Fitting a nanobody to an acyl carrier protein

The chemical problem at this site was one of mixed character. The target, an acyl carrier protein from Streptomyces, presented acidic and polar side chains right beside hydrophobic ones. Covering a hydrophobic group is usually favorable, but covering a charge is costly unless it finds a partner, and a binder had to manage both.

The target sequence was: MTTPATRPIRESLVTWLTERVAAHVRKAPEEIQPTEPMSSYGLDSIGATSLLVQIEERVGRELDANVPWEYPTIDALTDFVMQLETSDSTGAV

The starting binder, a nanobody, was: DVQLVESGGGLVQPGGSLRLSCAASESLSSKYAYAWYRQGPGEQRELVAVINGLGIPGYADSVKGRFTISRDNAKNMVYLLMSNLRPEDTAVYYCNRVRRDPWGQGTQVTVSS

This is the structural model for those sequences.
């Protein structure tokens, strides 16, 4: 018995973030490892800020400007975004 | 809300320098990034420089090595020092908290011989 719902959502977020990072650093998504610091692929402060804005648009709220430095890998950032989206979903009751 | 007012633009020859200033009505927040954007004739507004709450700057490739962003939290100021200016730097320059409303009037920079 597996619980597949979390895996597809997380995989979708990893894919989405990987594509955004790849565009900012001008690499193919296949070249990006979610476990490596995004700065190791050349993501600079402009790219990190642009990425943050894209995340804010996805989650519908303003985030601390230091988030990309606090969560420097795609894996860490994915977990952060999942936590935000889960919290937003449960706030309706 | 913090009001941000741009100043320091003008007409300058290629190779010249200008310092743009952005005055905030209240203290700059360490949780926000502040940035300079520019919009040339018929172009979309683009981010040219950013500085985060830790003071870490970032620059668009087109201005790296020529522009310097800084923030002075004690004076509630953000600056853009522009050096070695080129005609393609001609634009209205805007200071803002990253992607927030409203935009100011901007300050015109014109680089022409």
């Amino acid at each position: 018995m597996t619980t597949p719902a979390t895996r597809p959502i997380r995989e979708s977020l990893v894919t989405w973030l990987t594509e955004r990072v790849a565009a900012h650093v001008r690499k193919a998504p296949e070249e990006i490892q979610p476990t490596e610091p995004m700065s190791s692929y050349g993501l600079d402060s402009i790219g990190a800020t642009s990425l943050l804005v894209q995340i804010e648009e996805r989650v519908g709220r303003e985030l601390d400007a230091n988030v990309p430095w606090e969560y420097p890998t795609i894996d860490a950032l994915t977990d952060f975004v999942m936590q935000l989206e889960t919290s937003d979903s449960t706030g309706a009751v | 809300d913090v009001q941000l007012v741009e100043s320091g633009g003008g007409l300058v020859q290629p190779g010249g320098s200008l310092r743009l200033s952005c005055a905030a009505s209240e203290s700059l927040s360490s949780k926000y990034a502040y940035a300079w954007y520019r919009q040339g004739p018929g172009e979309q507004r683009e981010l040219v420089a950013v500085i985060n709450g830790l003071g870490i700057p970032g620059y668009a490739d087109s201005v790296k090595g020529r522009f310097t962003i800084s923030r002075d939290n004690a004076k509630n100021m953000v600056y853009l020092l522009m050096s070695n200016l080129r005609p393609e730097d001609t634009a209205v320059y805007y200071c803002n908290r990253v992607r927030r409303d409203p935009w100011g009037q901007g300050t015109q920079v014109t680089v022409s011989s």

Residues are numbered sequentially along each chain, without antibody conventions. Every structure and outcome here was computed, and none was confirmed by experiment.

At the start, the binder's framework L47 and CDR2 V50 lay against the target's helical I46, while CDR1 followed the target's loop at D64 and A65. Salt bridges joined binder K64 to target D44, and binder R97 to target E62. Each mutant was made from, and compared with, the incumbent, the best design up to then.

The first mutant changed binder K to R at position 31, L to S at 54 and I to M at 56. With these included, it was predicted to underperform the incumbent. The original residues had rested on target D64, N66 and W69, respectively. The mutant could not be placed reliably, so no single substitution could be blamed.

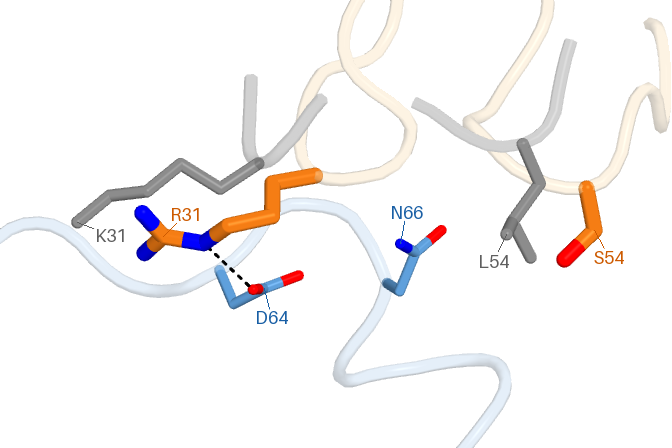
K to R at 31 and L to S at 54 near target D64 and N66, with old side chains gray, new ones orange and target residues blue. Dashes in these pictures mark polar contacts in a single prediction; the discussion ignores those that don't recur across predictions.

Changing L to I at 28, S to K at 30 and R to L at 99 seemed to leave predicted affinity lower. Binder L28 had made no lasting contact, S30 had grazed target N66, and R99 in CDR3 had leaned on target V53. Without a trustworthy model of the complex, the cause stayed open.

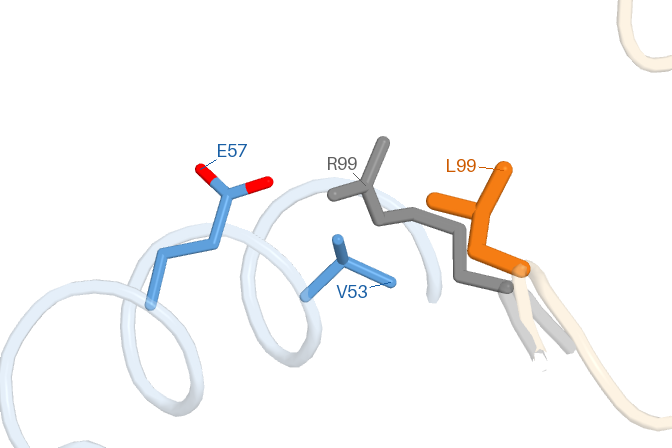
R to L at 99, overlaid on the earlier pose, near target V53 and E57.

The mutant with G to T at position 58 lost a great deal of predicted affinity. This CDR2 glycine had sat just against target S45 and I46. No dependable pose emerged, but a branched side chain may have crowded the helix or strained a backbone shape that glycine allows.

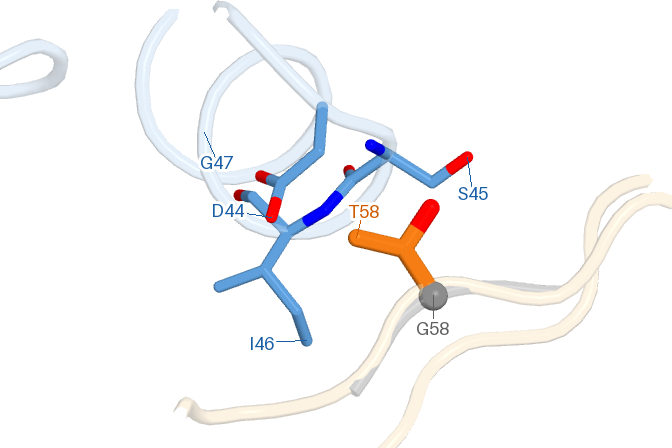
G to T at 58, overlaid on the earlier pose, near target S45 and I46.

Per the model, binding after V to W at position 50 moved sharply downward. The binder's valine had nestled against target S45, I46 and T49. The mutant's placement was uncertain, and the likely inference was that an indole ring was too large for a space valine already filled.

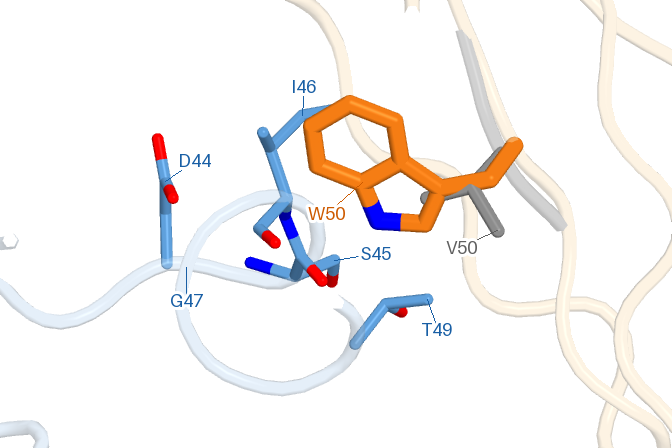
V to W at 50, overlaid on the earlier pose, near target S45, I46 and T49.

With R to K at position 99, binding was expected to stay level. Lysine kept the charge but gave up arginine's contact with target V53, suggesting that this contact contributed little. The incumbent stayed.

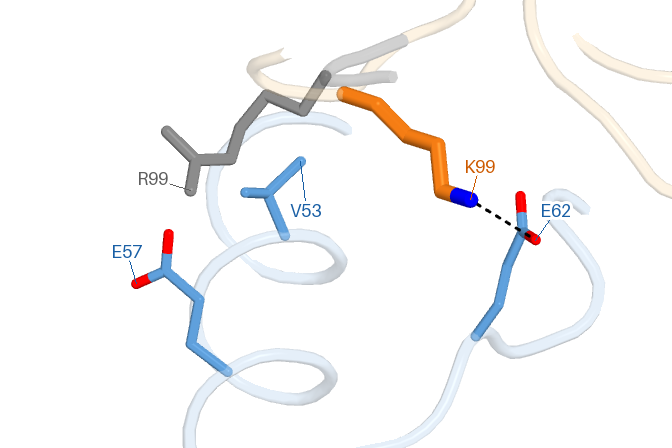
R to K at 99 near target V53, E57 and E62.

Carrying N to T at 52, L to R at 54 and R to L at 99, the binder was predicted to fall far behind the incumbent. Its N52 had brushed target N66 and W69, and L54 had covered N66. The new complex was too uncertain to separate the effects.

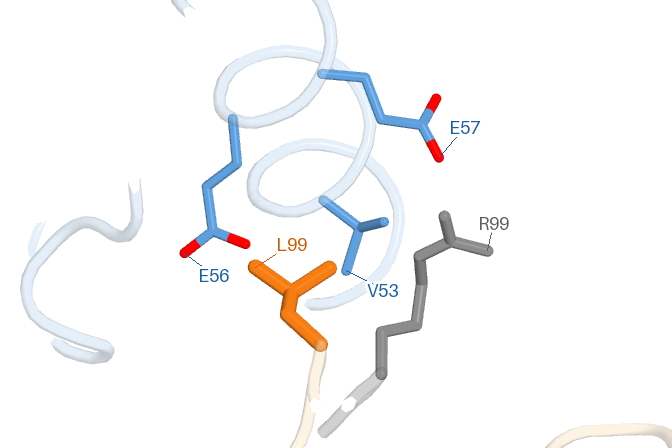
R to L at 99, overlaid on the earlier pose, near target V53, E56 and E57.

It seemed that P to S at position 57 left predicted affinity where it was. The backbone of this CDR2 proline had hydrogen-bonded to target S45, which serine only skimmed. Apparently that bond was dispensable, and the incumbent kept its place.

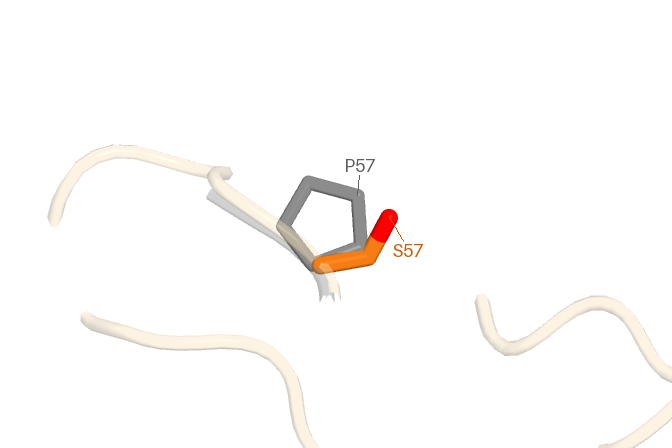
P to S at 57, with no target residue close enough to draw.

The mutant with N to F at 52, R to L at 99 and D to G at 101 lost predicted affinity. Binder D101 had made no steady target contact, and again no reliable pose emerged. Leucine 99 had now appeared repeatedly in weaker predictions, but never alone.

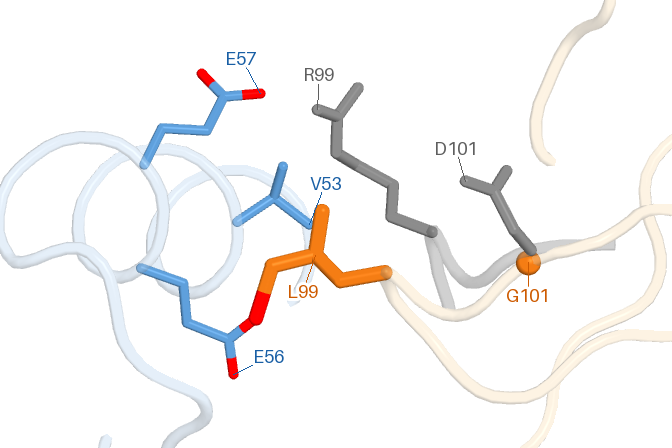
R to L at 99 and D to G at 101 near target V53, E56 and E57.

In the model, binding after N to I at position 52 moved upward. Where asparagine had only brushed the target, isoleucine settled against its S45, A65 and W69. A branched hydrocarbon plausibly suited the methyl group and indole there better than an amide did. Meanwhile, binder R97 lost its bridge to target E62, and R100 gained a hydrogen bond to the backbone of target L63. This mutant became the incumbent.

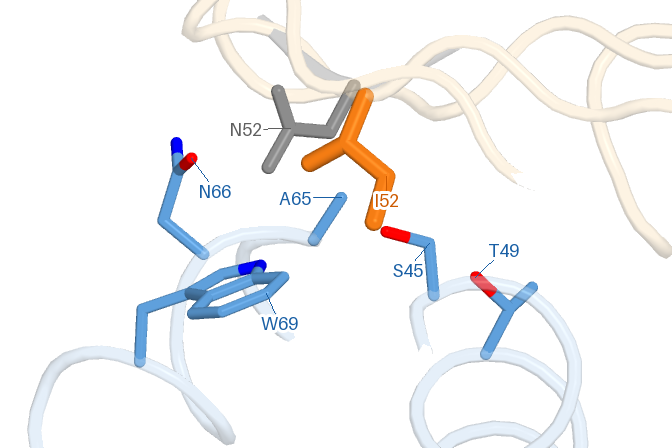
N to I at 52 among target S45, T49, A65, N66 and W69.

Once I to H at position 56 was introduced, binding was expected to hold steady. The binder's isoleucine had by now only light contact with target S45 and W69. Histidine made a backbone hydrogen bond to S45, to no evident benefit, and was not kept.

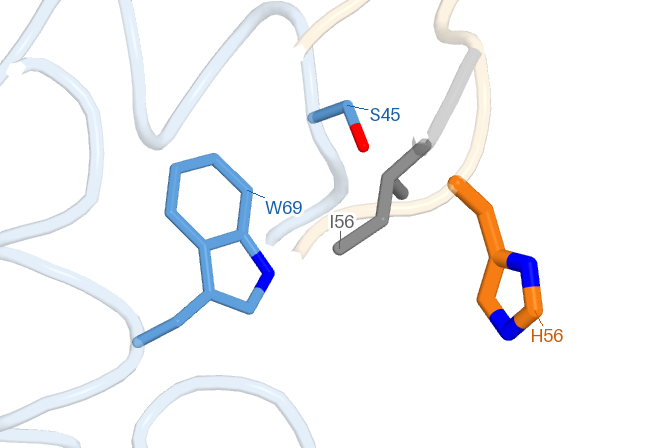
I to H at 56 near target S45 and W69.

With K to R at 31, Y to W at 32 and L to G at 54, the binder was predicted to trail the incumbent. Arginine preserved lysine's contacts and tryptophan leaned on target E62, but glycine scarcely reached target N66. Binder R97 regained target E62, while R100 lost its links to target E56 and L63. Those losses may have outweighed the gains.

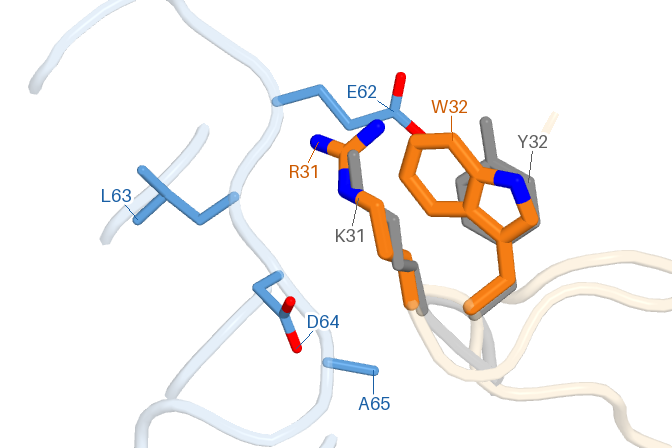
K to R at 31 and Y to W at 32 beside target residues E62 through A65.

Changing I to T at position 52 appeared to leave predicted affinity much lower, and the pose became unreliable. Threonine is branched like isoleucine, but smaller and polar. The result suggested that the patch around target A65 and W69 needed hydrophobic bulk, and branching alone was insufficient.

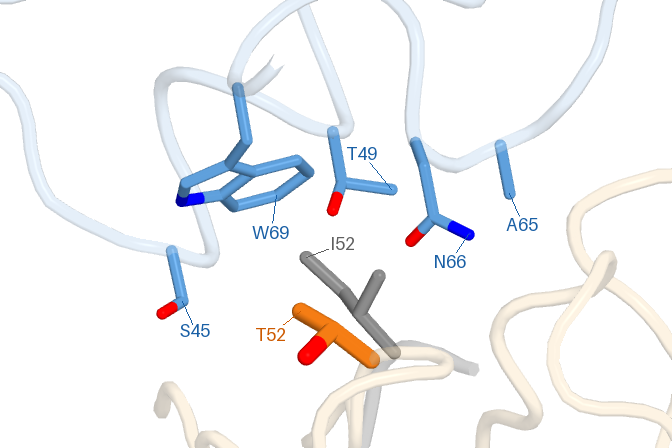
I to T at 52 near target S45, A65 and W69.

The mutant with K to N at 31, P to T at 57 and Y to L at 59 gave up predicted affinity. Asparagine retained the contacts with target D64 and A65, and threonine's backbone bonded to target S45. However, binder R100 let go of target E56, E62 and L63, and binder D61 approached target D44, like charge against like. The penalty may have been electrostatic.

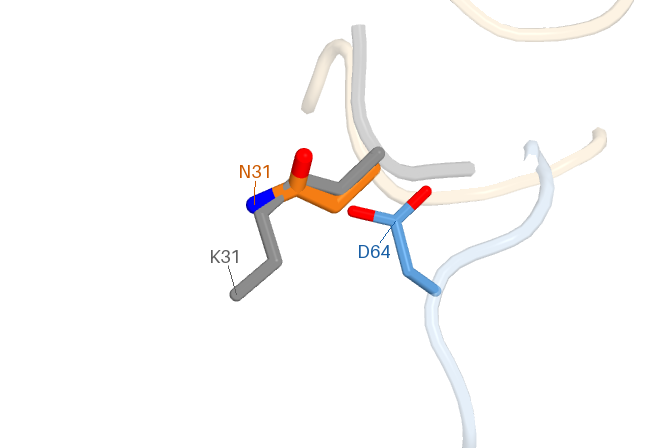
K to N at 31 beside target D64.

Modelled binding after I to V at 52, L to N at 54 and V to T at 98 dropped steeply. Valine still met target A65 and W69 but lost S45, and asparagine left target N66. Threonine, in CDR3, exchanged target T49 for L52 and a hydrogen bond to E56. Binder R97 recovered its salt bridge, but R99 and R100 shed contacts. Thinner packing was a plausible cause.

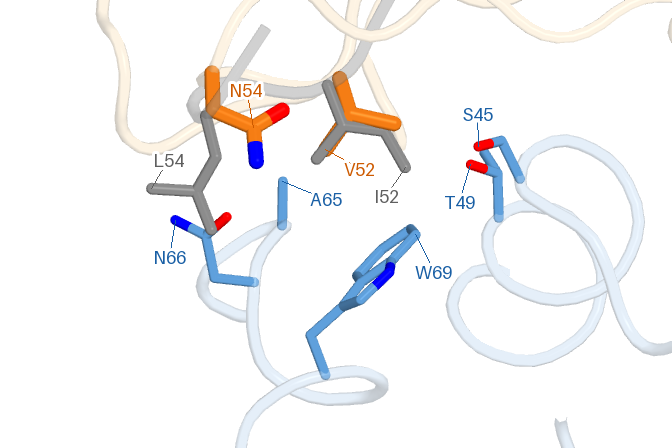
I to V at 52 and L to N at 54 near target A65, N66 and W69.

With K to R at 31, Y to W at 32 and Y to V at 59 together, binding was expected to increase. Arginine kept the backbone hydrogen bond to target A65 and added a salt bridge to D64, while binder positions 32 and 59 touched the target only lightly, as before. Binder R97 regained target E62, although K64 lost target D44, D61 neared that same acid, and R100 lost target L63. The new bridges may have helped, but the same CDR1 pair had appeared in a weaker mutant, so credit belonged to the combination. All three substitutions were carried forward.

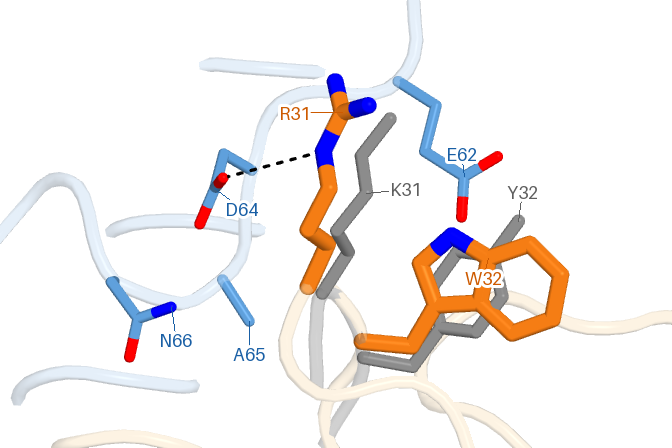
K to R at 31 and Y to W at 32 near target E62, D64, A65 and N66.

Given R to N at 31, A to F at 33 and R to M at 99, the binder was predicted to underperform the incumbent badly. The arginines had bridged to target D64 and, by this stage, E56, while alanine had just reached target A65. Lost charge or crowding by phenylalanine might have been responsible, but no credible pose distinguished them.

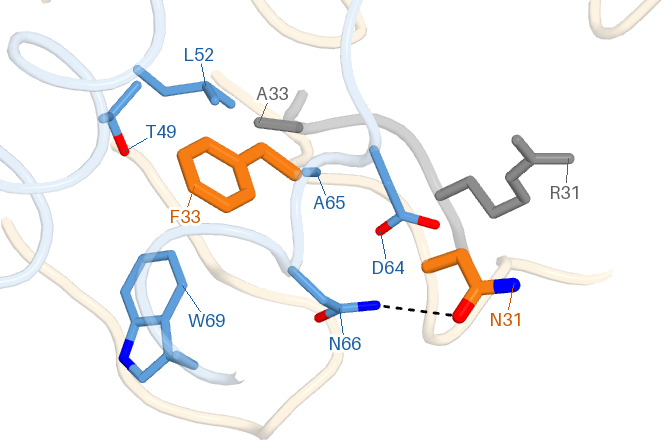
R to N at 31 and A to F at 33 near target D64, A65 and W69.

It seemed that R to A at 31, G to S at 55 and R to D at 97 left predicted affinity far lower. The arginines had paired with target D64 and E62, and the glycine had skirted target N66 and W69. The pose was unresolved, though putting an acid where E62 had found a positive partner could well have caused repulsion.

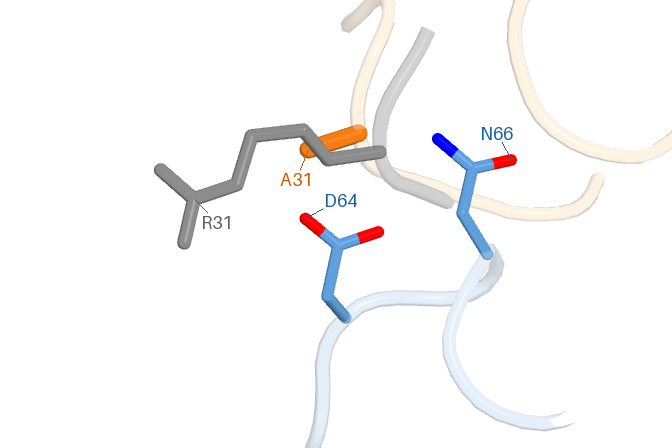
R to A at 31 near target D64 and N66.

The mutant with L to Q at 54, V to N at 98 and R to K at 99 lost much of its predicted affinity. Glutamine abandoned target N66, lysine left target V53 and E56, and binder R97 lost target E62. Asparagine still sat on target T49, though an amide may have suited that spot less well than valine.

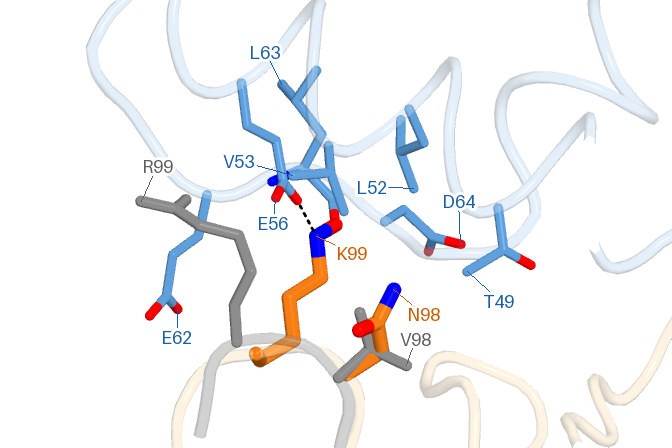
R to K at 99 and V to N at 98 near target T49, V53 and E56, with the old binder overlaid on the new pose.

Per the model, binding after L to G at 54, I to H at 56 and R to G at 99 rose. The glycines relinquished target N66, V53 and E56. Histidine kept the backbone bond to target S45 while also packing against and hydrogen-bonding to W69, as a polar aromatic ring can. Binder K64 recovered target D44. Histidine alone had been neutral in an earlier incumbent, so the gain could not be assigned to it. All three substitutions were kept.

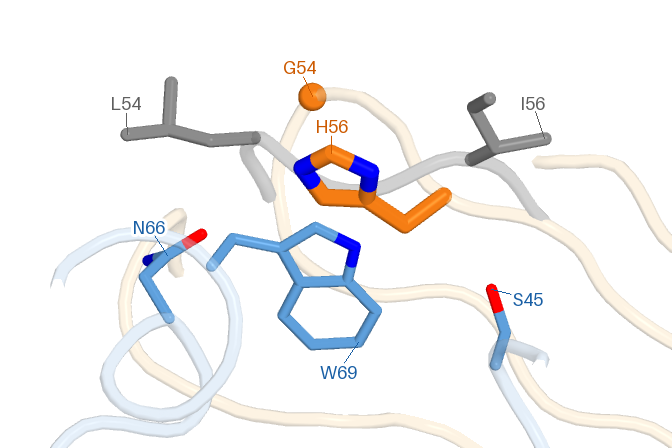
I to H at 56 and L to G at 54 near target S45, N66 and W69.

That mutant was the best overall, predicted to bind far better than the start, with moderate confidence in its interface. Its sequence was: DVQLVESGGGLVQPGGSLRLSCAASESLSSRWAYAWYRQGPGEQRELVAVIIGGGHPGVADSVKGRFTISRDNAKNMVYLLMSNLRPEDTAVYYCNRVGRDPWGQGTQVTVSS

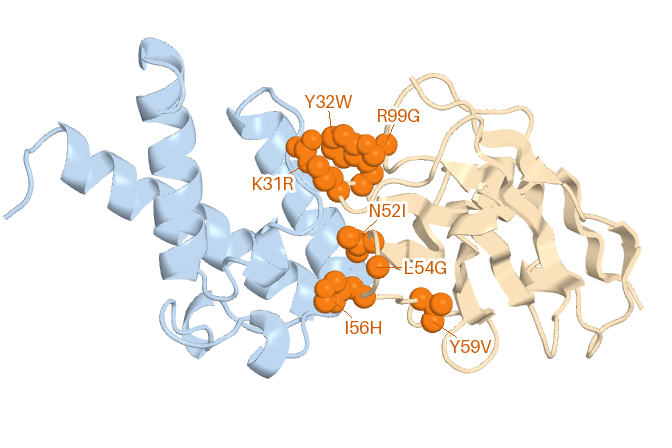
The final complex, with the target pale blue, the binder pale orange and side chains that differ from the start as orange spheres.

The predictions favored a compact hydrophobic center on the binder: L47 and V50 against target I46, V98 against target T49, and above all isoleucine at 52 against target A65 and W69, the only substitution that helped on its own. Around that center, they favored positive side chains facing the target's acids, with binder R31 at D64, R97 and R100 at E62, and K64 at D44. In the best combination, binder W32 also rested on target E62 and H56 met target W69, while positions 54 and 99 could do without side chains. The predictions disfavored great bulk at binder position 50, threonine in place of glycine at 58, and a small polar residue at 52. Less directly, since those substitutions came in groups, they argued against polar residues at 98 and against removing the positive charges that faced the target's acidic loop.